Mutating an antibody Fv against a Vgr OB-fold domain

The target is the Gp5/Type VI secretion system Vgr protein OB-fold domain-containing protein from Microbacterium.

Target sequence: MPLHRATVLDSADPLGLGRLSVDVPSVGVASIWALPVIPFGARRHRPPEPGTAVWIEFEEGDLSRPVVLGTIPTPE

Starting antibody, with heavy and light chains each numbered sequentially: VH: QVQLQQSGTELMRPGASVKISCKAFGYNVTDSAMNWMKQRPGQGLDWIGYILYYNDETTNNRKFKGKATLTVDRSSSTAYMELSSLTSEDSAVYYCARMLLSEVYFDYWGQGTLVTVSA VL: DIVLTQSPTYLAVSLGQRATISCRASESVSSSSSSYLHWYQQKPGQPPKLLIYRASNLESGIPARFSGSGSRTDFTLTINPVETDDVATYYCQQVRGRSFTFGSGTKLEIK

Modelled complex:
């Protein structure tokens, strides 16, 4: 399953599900709401700021089922 | 091909309850919500609420709290709306509409179910 | 609840001309990146049909003579040129709030 680079656009999820709206240029999809993966043992996430780079995959390759895997670190 | 097929016309008396179905075809319902709308004759659209197939969570328009109860049966890909304590104000066409969770708009609608409440 | 006010309520346009329908929201329906306002067409006896999503994106299968614009509280649906098939009622919808709302509708007729 290929990873895609994406950019966070919005975290104010209108459905209240803790999702992130992302732009995924590699597949030509913008402003889609994706569920973030929660690491084992994590209970709480502060949403990333708009502009944050993230890794994304699609469940079973389905473009209607995006999942955010985590942030892409920026060099210091 | 994506389709939503609603149950047929309901002729009801005041005080009764009615349960309307909306069966989904041609897609996996898991990461979607089913929305319901009311439209009285010659009038606009009122959003009733949605239900998530994923976890049965509902969000209802406050206007319809206690009036409409939304449920789903994932095994049959069917969503239901039950209207209780019917009055003449409940006479309308009711629509179901698909909302993919990745997008927040209603891309496919059922054909509508007419409910008529008369004494 | 976010109230959507459409104008005009009734619109008569000559065949081949431009139709312009306005939708005004009581508070912003936009984030920094997107506007959560959609347009639907409804013909008599039929369910509504999605035309434009997120203010300006044309839904698949919808003719290019439909377009949308606007942001925050002021939005416009444009039909150019108007054809006989466009006789219908048009609704805007917002999904920014947890309670989704529709505009009151604009009925388009050919004069």
């Amino acid at each position: 399953m290929p990873l895609h680079r994406a950019t966070v656009l919005d975290s104010a999820d209108p459905l209240g599900l803790g999702r992130l709206s992302v732009d995924v240029p590699s597949v030509g999809v913008a402003s889609i709401w994706a569920l973030p993966v929660i690491p084992f043992g994590a209970r709480r996430h502060r949403p990333p700021e708009p502009g944050t780079a993230v890794w994304i995959e699609f469940e079973e390759g389905d473009l209607s089922r995006p999942v955010v895997l985590g942030t892409i670190p920026t060099p210091e | 091909q994506v389709q939503l097929q609603q149950s047929g016309t309901e002729l009801m008396r005041p005080g009764a309850s009615v349960k309307i179905s909306c069966k989904a075809f041609g897609y996996n319902v898991t990461d979607s919500a089913m929305n319901w709308m009311k439209q009285r004759p010659g009038q606009g659209l009122d959003w009733i609420g949605y239900i998530l197939y994923y976890n049965d969570e509902t969000t209802n328009n406050r206007k319809f709290k206690g009036k409409a109860t939304l449920t789903v049966d994932r095994s049959s890909s069917t969503a239901y709306m039950e209207l209780s304590s019917l009055t003449s104000e409940d006479s309308a066409v009711y629509y179901c509409a698909r909302m993919l969770l990745s997008e927040v708009y209603f891309d496919y609608w059922g054909q509508g179910t007419l409910v008529t409440v008369s004494a | 609840d976010i109230v959507l006010t459409q104008s005009p309520t009734y619109l008569a346009v000559s065949l081949g001309q431009r139709a312009t329908i306005s939708c005004r929201a009581s508070e912003s329906v936009s984030s920094s990146s997107s506007s959560y306002l959609h347009w639907y067409q409804q013909k008599p006896g039929q369910p509504p049909k999605l035309l434009i999503y997120r203010a300006s994106n044309l839904e698949s299968g919808i003719p290019a003579r439909f377009s949308g614009s606007g942001s925050r509280t002021d939005f416009t649906l444009t039909i150019n040129p108007v054809e006989t098939d466009d006789v219908a009622t048009y609704y805007c919808q917002q999904v920014r709030g947890r309670s989704f709302t529709f505009g009151s509708g604009t009925k388009l007729e050919i004069k």

Every structure and every effect on binding described here is a computer prediction, and none has been measured.

What is the predicted verdict on heavy S102T with light Y36H and R98I? Result: detrimental. The mutations add a methyl group in CDR-H3, put a smaller ring in CDR-L1 and remove a positive charge from CDR-L3. Neither the starting design nor this variant settles reliably on the target, so no contacts can explain the decline. The start remains the current lead.

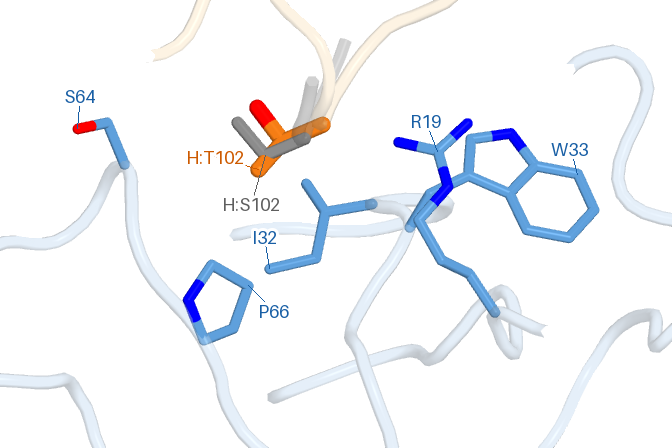
Heavy S102T near target I32, W33, S64 and P66, with the old side chain in gray, the new one in orange and target residues in blue. Dashes in these pictures mark polar contacts in a single prediction; the text follows the consensus of the predictions, so the two can differ.

Is the variant with heavy L100M and S102P modelled as a weaker or stronger partner for the target? Result: weaker, it appears. Both mutations lie in CDR-H3. Methionine is more flexible than leucine, while proline stiffens the backbone and removes its NH donor. Either could matter, but the binding position is still uncertain, and both are dropped.

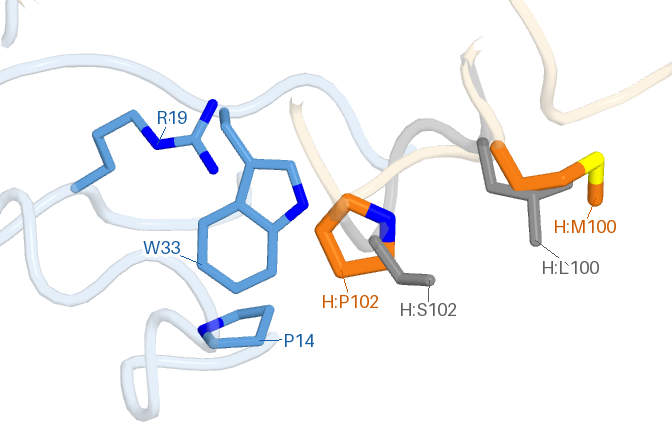
Heavy S102P and L100M near target P14, R19 and W33, with the old binder laid onto the new pose.

Is the variant with heavy L52N and E103S and light R96A a predicted improvement over the current lead? Result: no, it's on par. CDR-H2 trades a hydrophobic side chain for a polar one, and CDR-H3 and CDR-L3 each lose a charge. There is still no dependable interface to interpret, and the starting design stays.

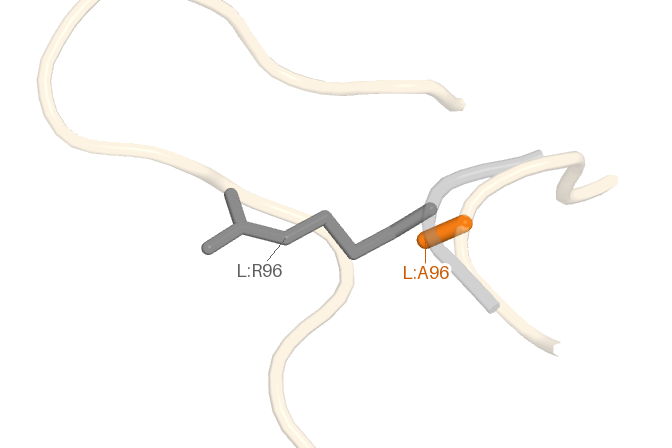
Light R96A, with no target residue close enough to be drawn.

True or false: heavy S102F with light R96I would cost the binder some of its predicted binding. Result: true, modelled binding is lost. An aromatic ring enters CDR-H3 and a branched hydrocarbon replaces a charge in CDR-L3. The extra hydrophobic surface does not settle the antibody into place, so the loss has no visible cause. Neither mutation is kept.

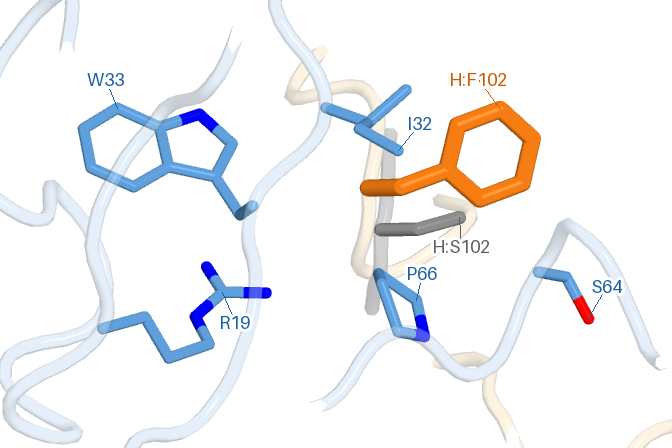
Heavy S102F near target R19, I32, W33, S64 and P66.

Is the variant with heavy E103R and light S34L predicted to strengthen or weaken binding? Result: predicted to strengthen it. Where the placement was uncertain, a defined interface now appears. Heavy R103, a charge reversal in CDR-H3, rests against target I32, and light L34 in CDR-L1 lies against target L9 and S31. Both leucine and the stem of arginine offer hydrocarbon that could suit these exposed strand residues, though we cannot divide the credit. This variant becomes the current lead.

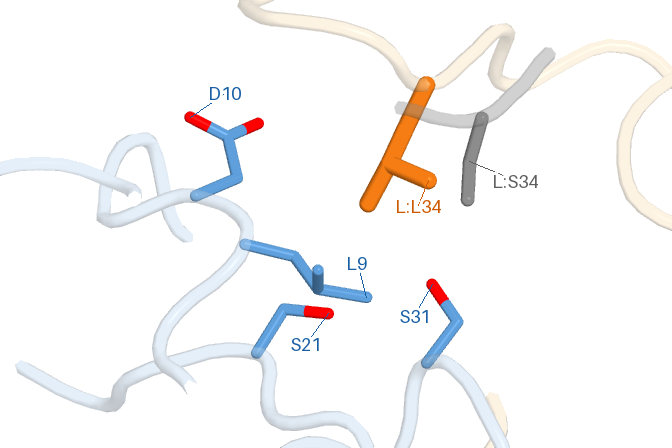
Light S34L near target L9, D10, S21 and S31.

Weaker or stronger in the model: the binder with heavy N28T and light L34S and S99P? Result: neither. Heavy 28 in CDR-H1 and light 99 in CDR-L3 have no lasting contact with the target before or after. Back as serine, light 34 exchanges its packing for a hydrogen bond to target S31. Light S33 now meets target L9 and bonds to its backbone, light S31 takes over from light S32 in packing against target D10, and light R54 loses its bond to the backbone of target S31. These trades may cancel, which suggests that the leucine is not essential. The current lead keeps it and is otherwise unchanged too.

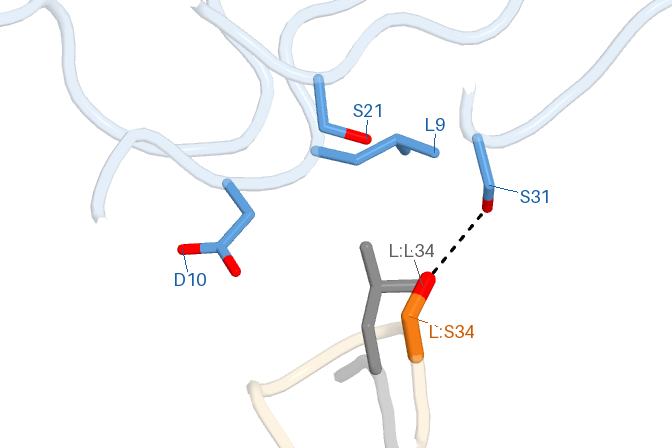
Light L34S near target L9, D10, S21 and S31.

What is the predicted verdict on heavy L100Y with light S31M and L34T? Result: strongly detrimental. The antibody no longer has a reliable position on the target. In the current lead, heavy L100 only grazes target S64, light L34 covers target L9 and S31, and light S31 in CDR-L1 hydrogen bonds to target D10. Methionine cannot replace that hydroxyl, a plausible cause, although the bulkier tyrosine or shorter threonine may share the blame. All are discarded.

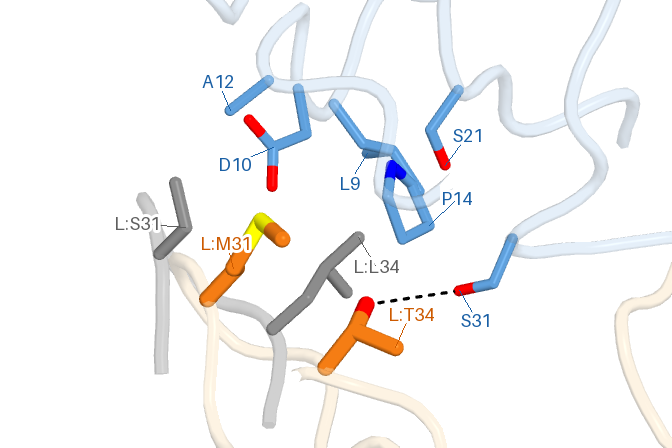
Light S31M and L34T near target L9, D10, A12, P14, S21 and S31.

Is the variant with light L34F, Y36W and F100Y expected to be a weaker or stronger partner? Result: much weaker, it appears. The defined interface dissolves again. Light Y36 had been hydrogen bonding to target D10 while leaning on target W33, and tryptophan lacks its hydroxyl. Phenylalanine also adds bulk where light L34 met target L9 and S31, whereas light F100 in CDR-L3 had only brushed target L15. Crowding and a lost bond in CDR-L1 are reasonable guesses, and the current lead stands.

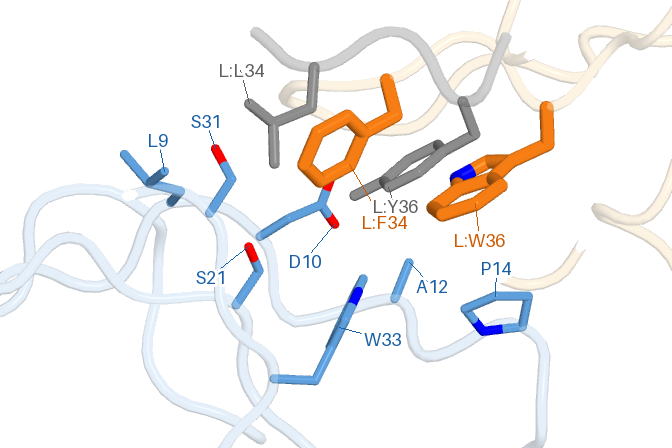
Light L34F and Y36W near target L9, D10, P14, S31 and W33.

Is the variant with heavy L52Y and light S31K and R96F a predicted improvement over the current lead? Result: no, it's a long step backward. Heavy L52 and light R96 had only marginal contact, with target L17 and A12 respectively, and both become aromatic. A lysine at light 31 might seem a natural partner for target D10, yet the variant finds no trustworthy placement. It may be too long to stand in for serine's hydrogen bond, though the new rings could also be responsible. Nothing is carried forward.

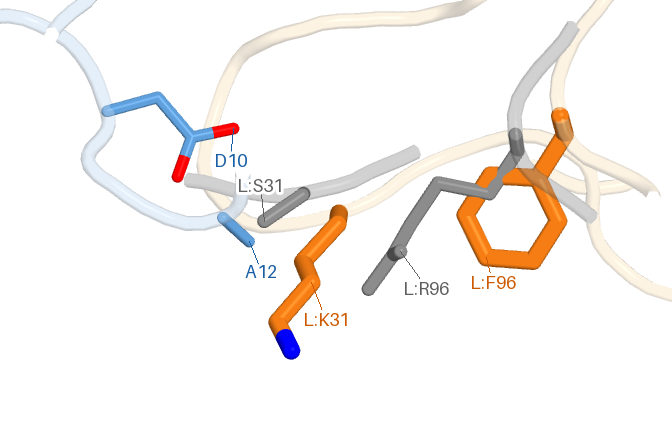
Light S31K and R96F near target D10 and A12.

True or false: heavy S102I would cost the binder some of its predicted binding. Result: false; the model shows a large gain. Here a single mutation earns the credit. The serine paired its backbone with that of target W33, hydrogen bonded to the backbone of target S64 and touched target P66. Isoleucine keeps the backbone pairing, gives up the bond to S64 and packs against target I32, S64 and P66 together. It probably fills a largely hydrophobic patch that serine left partly open.

The gain comes even though heavy R103 leaves target I32 and light R54 loses its bond to the backbone of target S31. Heavy D31, meanwhile, swaps one acidic neighbor, target E59, for another, target D62. Threonine, proline and phenylalanine at heavy 102 came with other mutations and before any defined interface, so they are not clean comparisons. The isoleucine variant becomes the current lead.

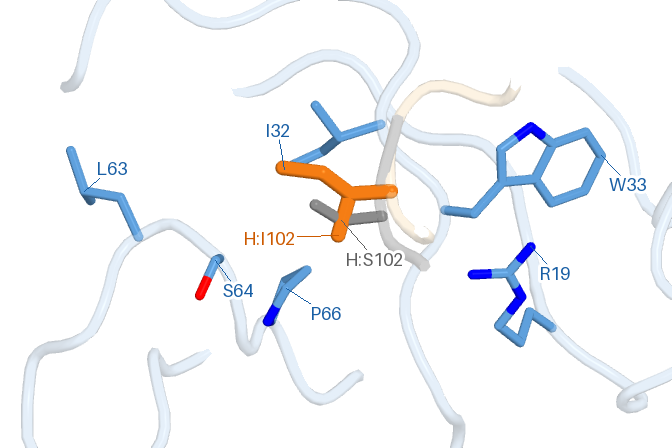
Heavy S102I near target I32, W33, L63, S64 and P66.

Is the variant with heavy D31E and light V95I and F100W predicted to strengthen or weaken binding? Result: predicted to strengthen it. Each side chain grows while keeping its character. In CDR-L3, light V95 and F100 had only skimmed target P14 and L15; now I95 sits against P14, and W100 against both. Light S32 also reaches target P50. In CDR-H1, heavy E31 lies along target S64 and R65, giving up aspartate's hydrogen bond to the first and salt bridge to the second but escaping the negative charge of target D62. Fuller packing and less repulsion may both contribute. All three mutations enter the current lead.

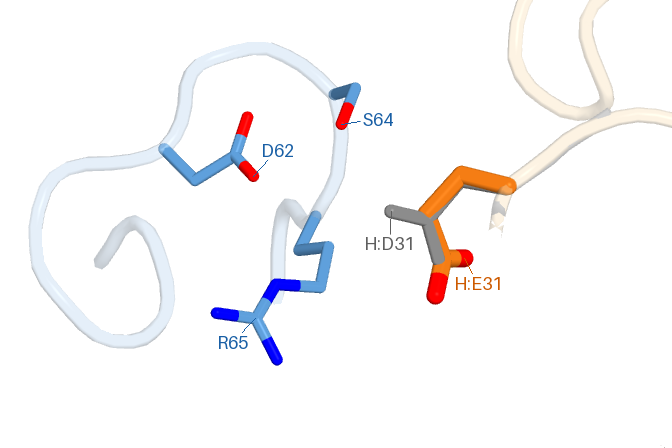
Heavy D31E near target D62, S64 and R65.

Weaker or stronger in the model: the binder with heavy Y50L and V104L and light S31Y? Result: much weaker. The heavy mutations look mild, since position 50 in CDR-H2 still meets target L15, and position 104 in CDR-H3 keeps target P14 and L15 while adding W33. But light Y31 lies against target D10 and P50 without serine's hydrogen bond. Light S32 loses its bond to the backbone of target L9, and light S32 and L34 both come away from target D10. A new salt bridge from light R96 to target D10 does not rescue the variant. Disruption of CDR-L1 seems the likeliest cause, and the current lead stays.

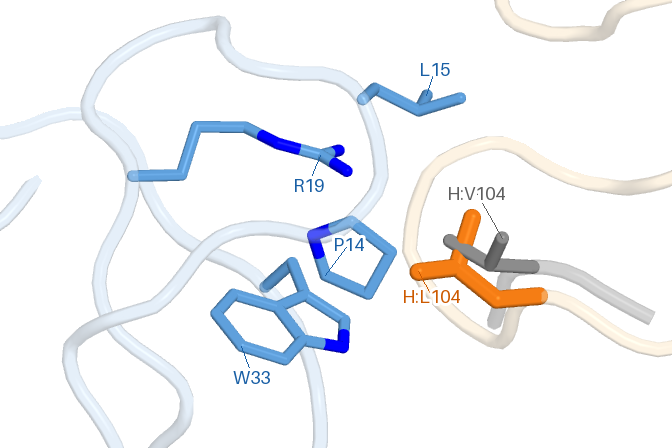
Heavy V104L near target P14, L15, R19 and W33.

What is the predicted verdict on heavy E31K with heavy L101F? Result: strongly detrimental. Position 101 in CDR-H3 keeps its backbone hydrogen bond to target R19, as a side-chain swap can allow. Heavy K31 loses contact with target S64 and brings a positive charge up against target R65. Repulsion is the natural inference, although a cost from the phenylalanine cannot be excluded. Both are dropped.

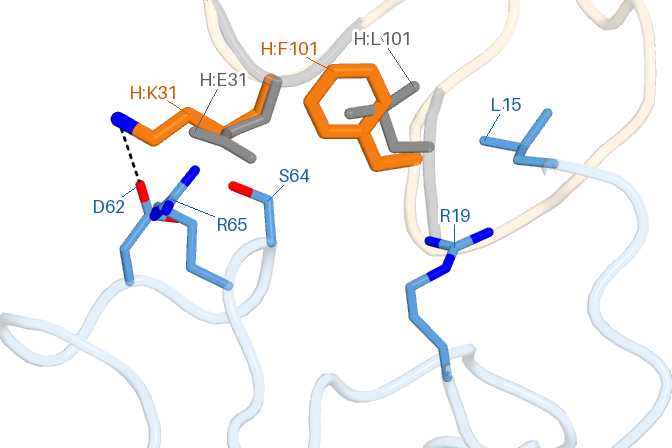
Heavy L101F and E31K near target L15, R19, D62, S64 and R65.

Is the light S31A variant modelled as a weaker or stronger partner? Result: weaker, it appears. Removing just the hydroxyl turns the hydrogen bond to target D10 into a faint touch, and neighboring light S32 loses its bond to the backbone of target L9. With no added bulk and no other mutation to blame, this suggests that the hydroxyl both engages the aspartate and steadies the loop. The current lead keeps its serine.

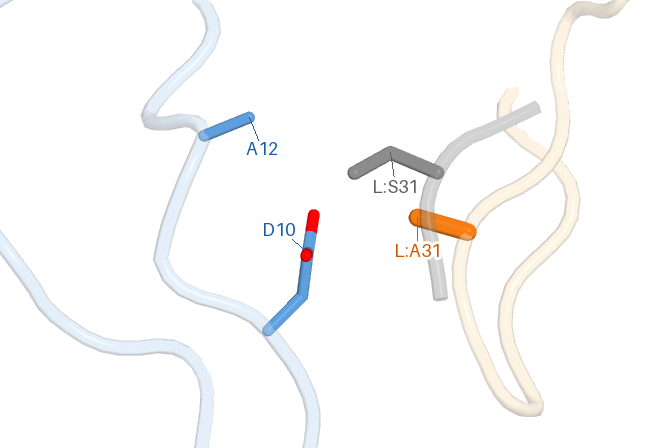
Light S31A near target D10 and A12.

Is the variant with light S31Y and R54G a predicted improvement over the current lead? Result: no, it's a large step backward. Tyrosine again rests on target D10 and P50 without the hydrogen bond. The same contacts of light S32 and L34 with target L9 and D10 vanish, and the same salt bridge from light R96 appears. Seeing this with different companion mutations points to the tyrosine as its source. Glycine in CDR-L2 also forfeits the packing and hydrogen bond that light R54 makes with target S31 in the current lead, which may deepen the loss. Neither is kept.

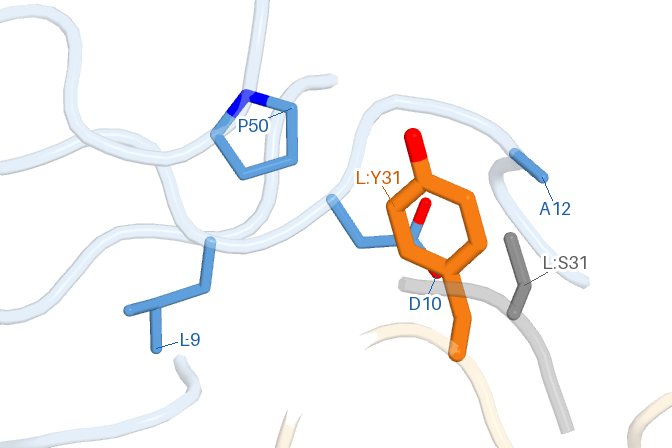
Light S31Y near target L9, D10, A12 and P50.

True or false: heavy I102E with light S31L and S32T would cost the binder some of its predicted binding. Result: true, and the computed loss is large. Glutamate keeps isoleucine's neighbors and the backbone pairing with target W33, but putting a charge against target I32 and P66 is probably costly. Light L31 trades the bond to target D10 for contact with target A12, and light T32 retains target P50 while losing L9 and D10. New bonds from light Y36 and R54 to the target backbone at A12 and A30, and contact between heavy V104 and target W33, do not make up the difference. The blame cannot be apportioned, and all three are dropped.

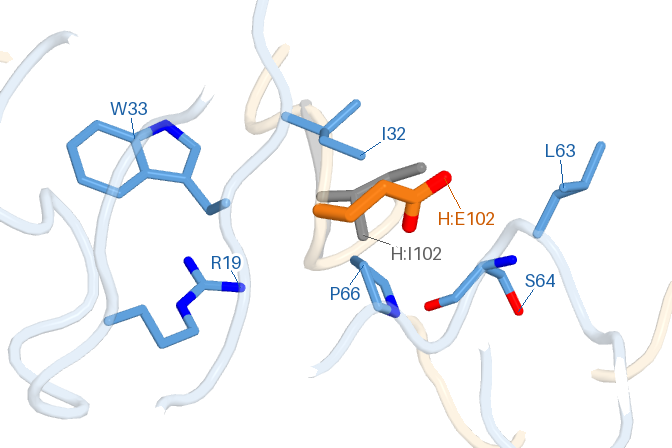
Heavy I102E near target I32, W33, L63, S64 and P66.

The best design overall carries heavy D31E, S102I and E103R with light S34L, V95I and F100W. It is predicted to bind far better than the start, with a confidently modelled interface.

Final sequence: VH: QVQLQQSGTELMRPGASVKISCKAFGYNVTESAMNWMKQRPGQGLDWIGYILYYNDETTNNRKFKGKATLTVDRSSSTAYMELSSLTSEDSAVYYCARMLLIRVYFDYWGQGTLVTVSA VL: DIVLTQSPTYLAVSLGQRATISCRASESVSSSSLSYLHWYQQKPGQPPKLLIYRASNLESGIPARFSGSGSRTDFTLTINPVETDDVATYYCQQIRGRSWTFGSGTKLEIK

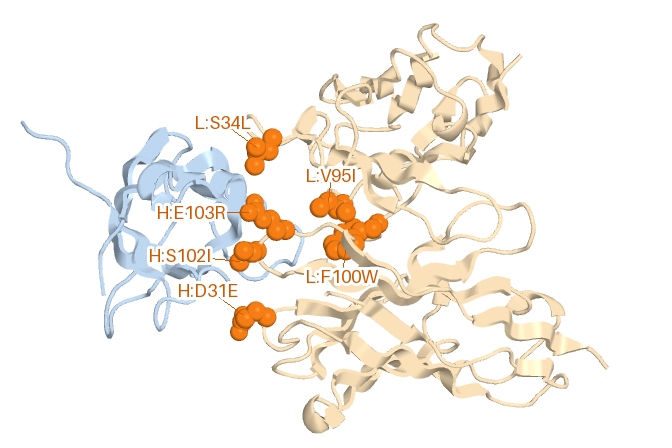
The whole final complex, with the target in pale blue, the binder in pale orange and the side chains that differ from the start as orange spheres.

So what does this target want from a binder? The predictions most clearly favor isoleucine at heavy 102, a branched hydrophobic side chain against target I32, S64 and P66, with its backbone paired to target W33 and the backbone of heavy 101 bonded to target R19. They also favor serine at light 31, a small hydrogen bond donor for target D10. Light Y36 bonds to the same aspartate, light S32 to the backbone of target L9 and light R54 to target S31. Light L34 covers target L9, though serine seems tolerable there.

Around target P14 and L15, the predictions favor hydrophobic and aromatic cover, supplied by heavy Y50, M99 and V104 and light I95 and W100. Beside target R65 they favor glutamate at heavy 31, although that mutation and the two in CDR-L3 are only tested together.

They argue against replacing light S31, since every variant that does so fares worse. Less certainly, because other mutations come along, they disfavor larger rings at light 34 and 36, glycine at light 54, a positive charge at heavy 31 and a negative charge at heavy 102.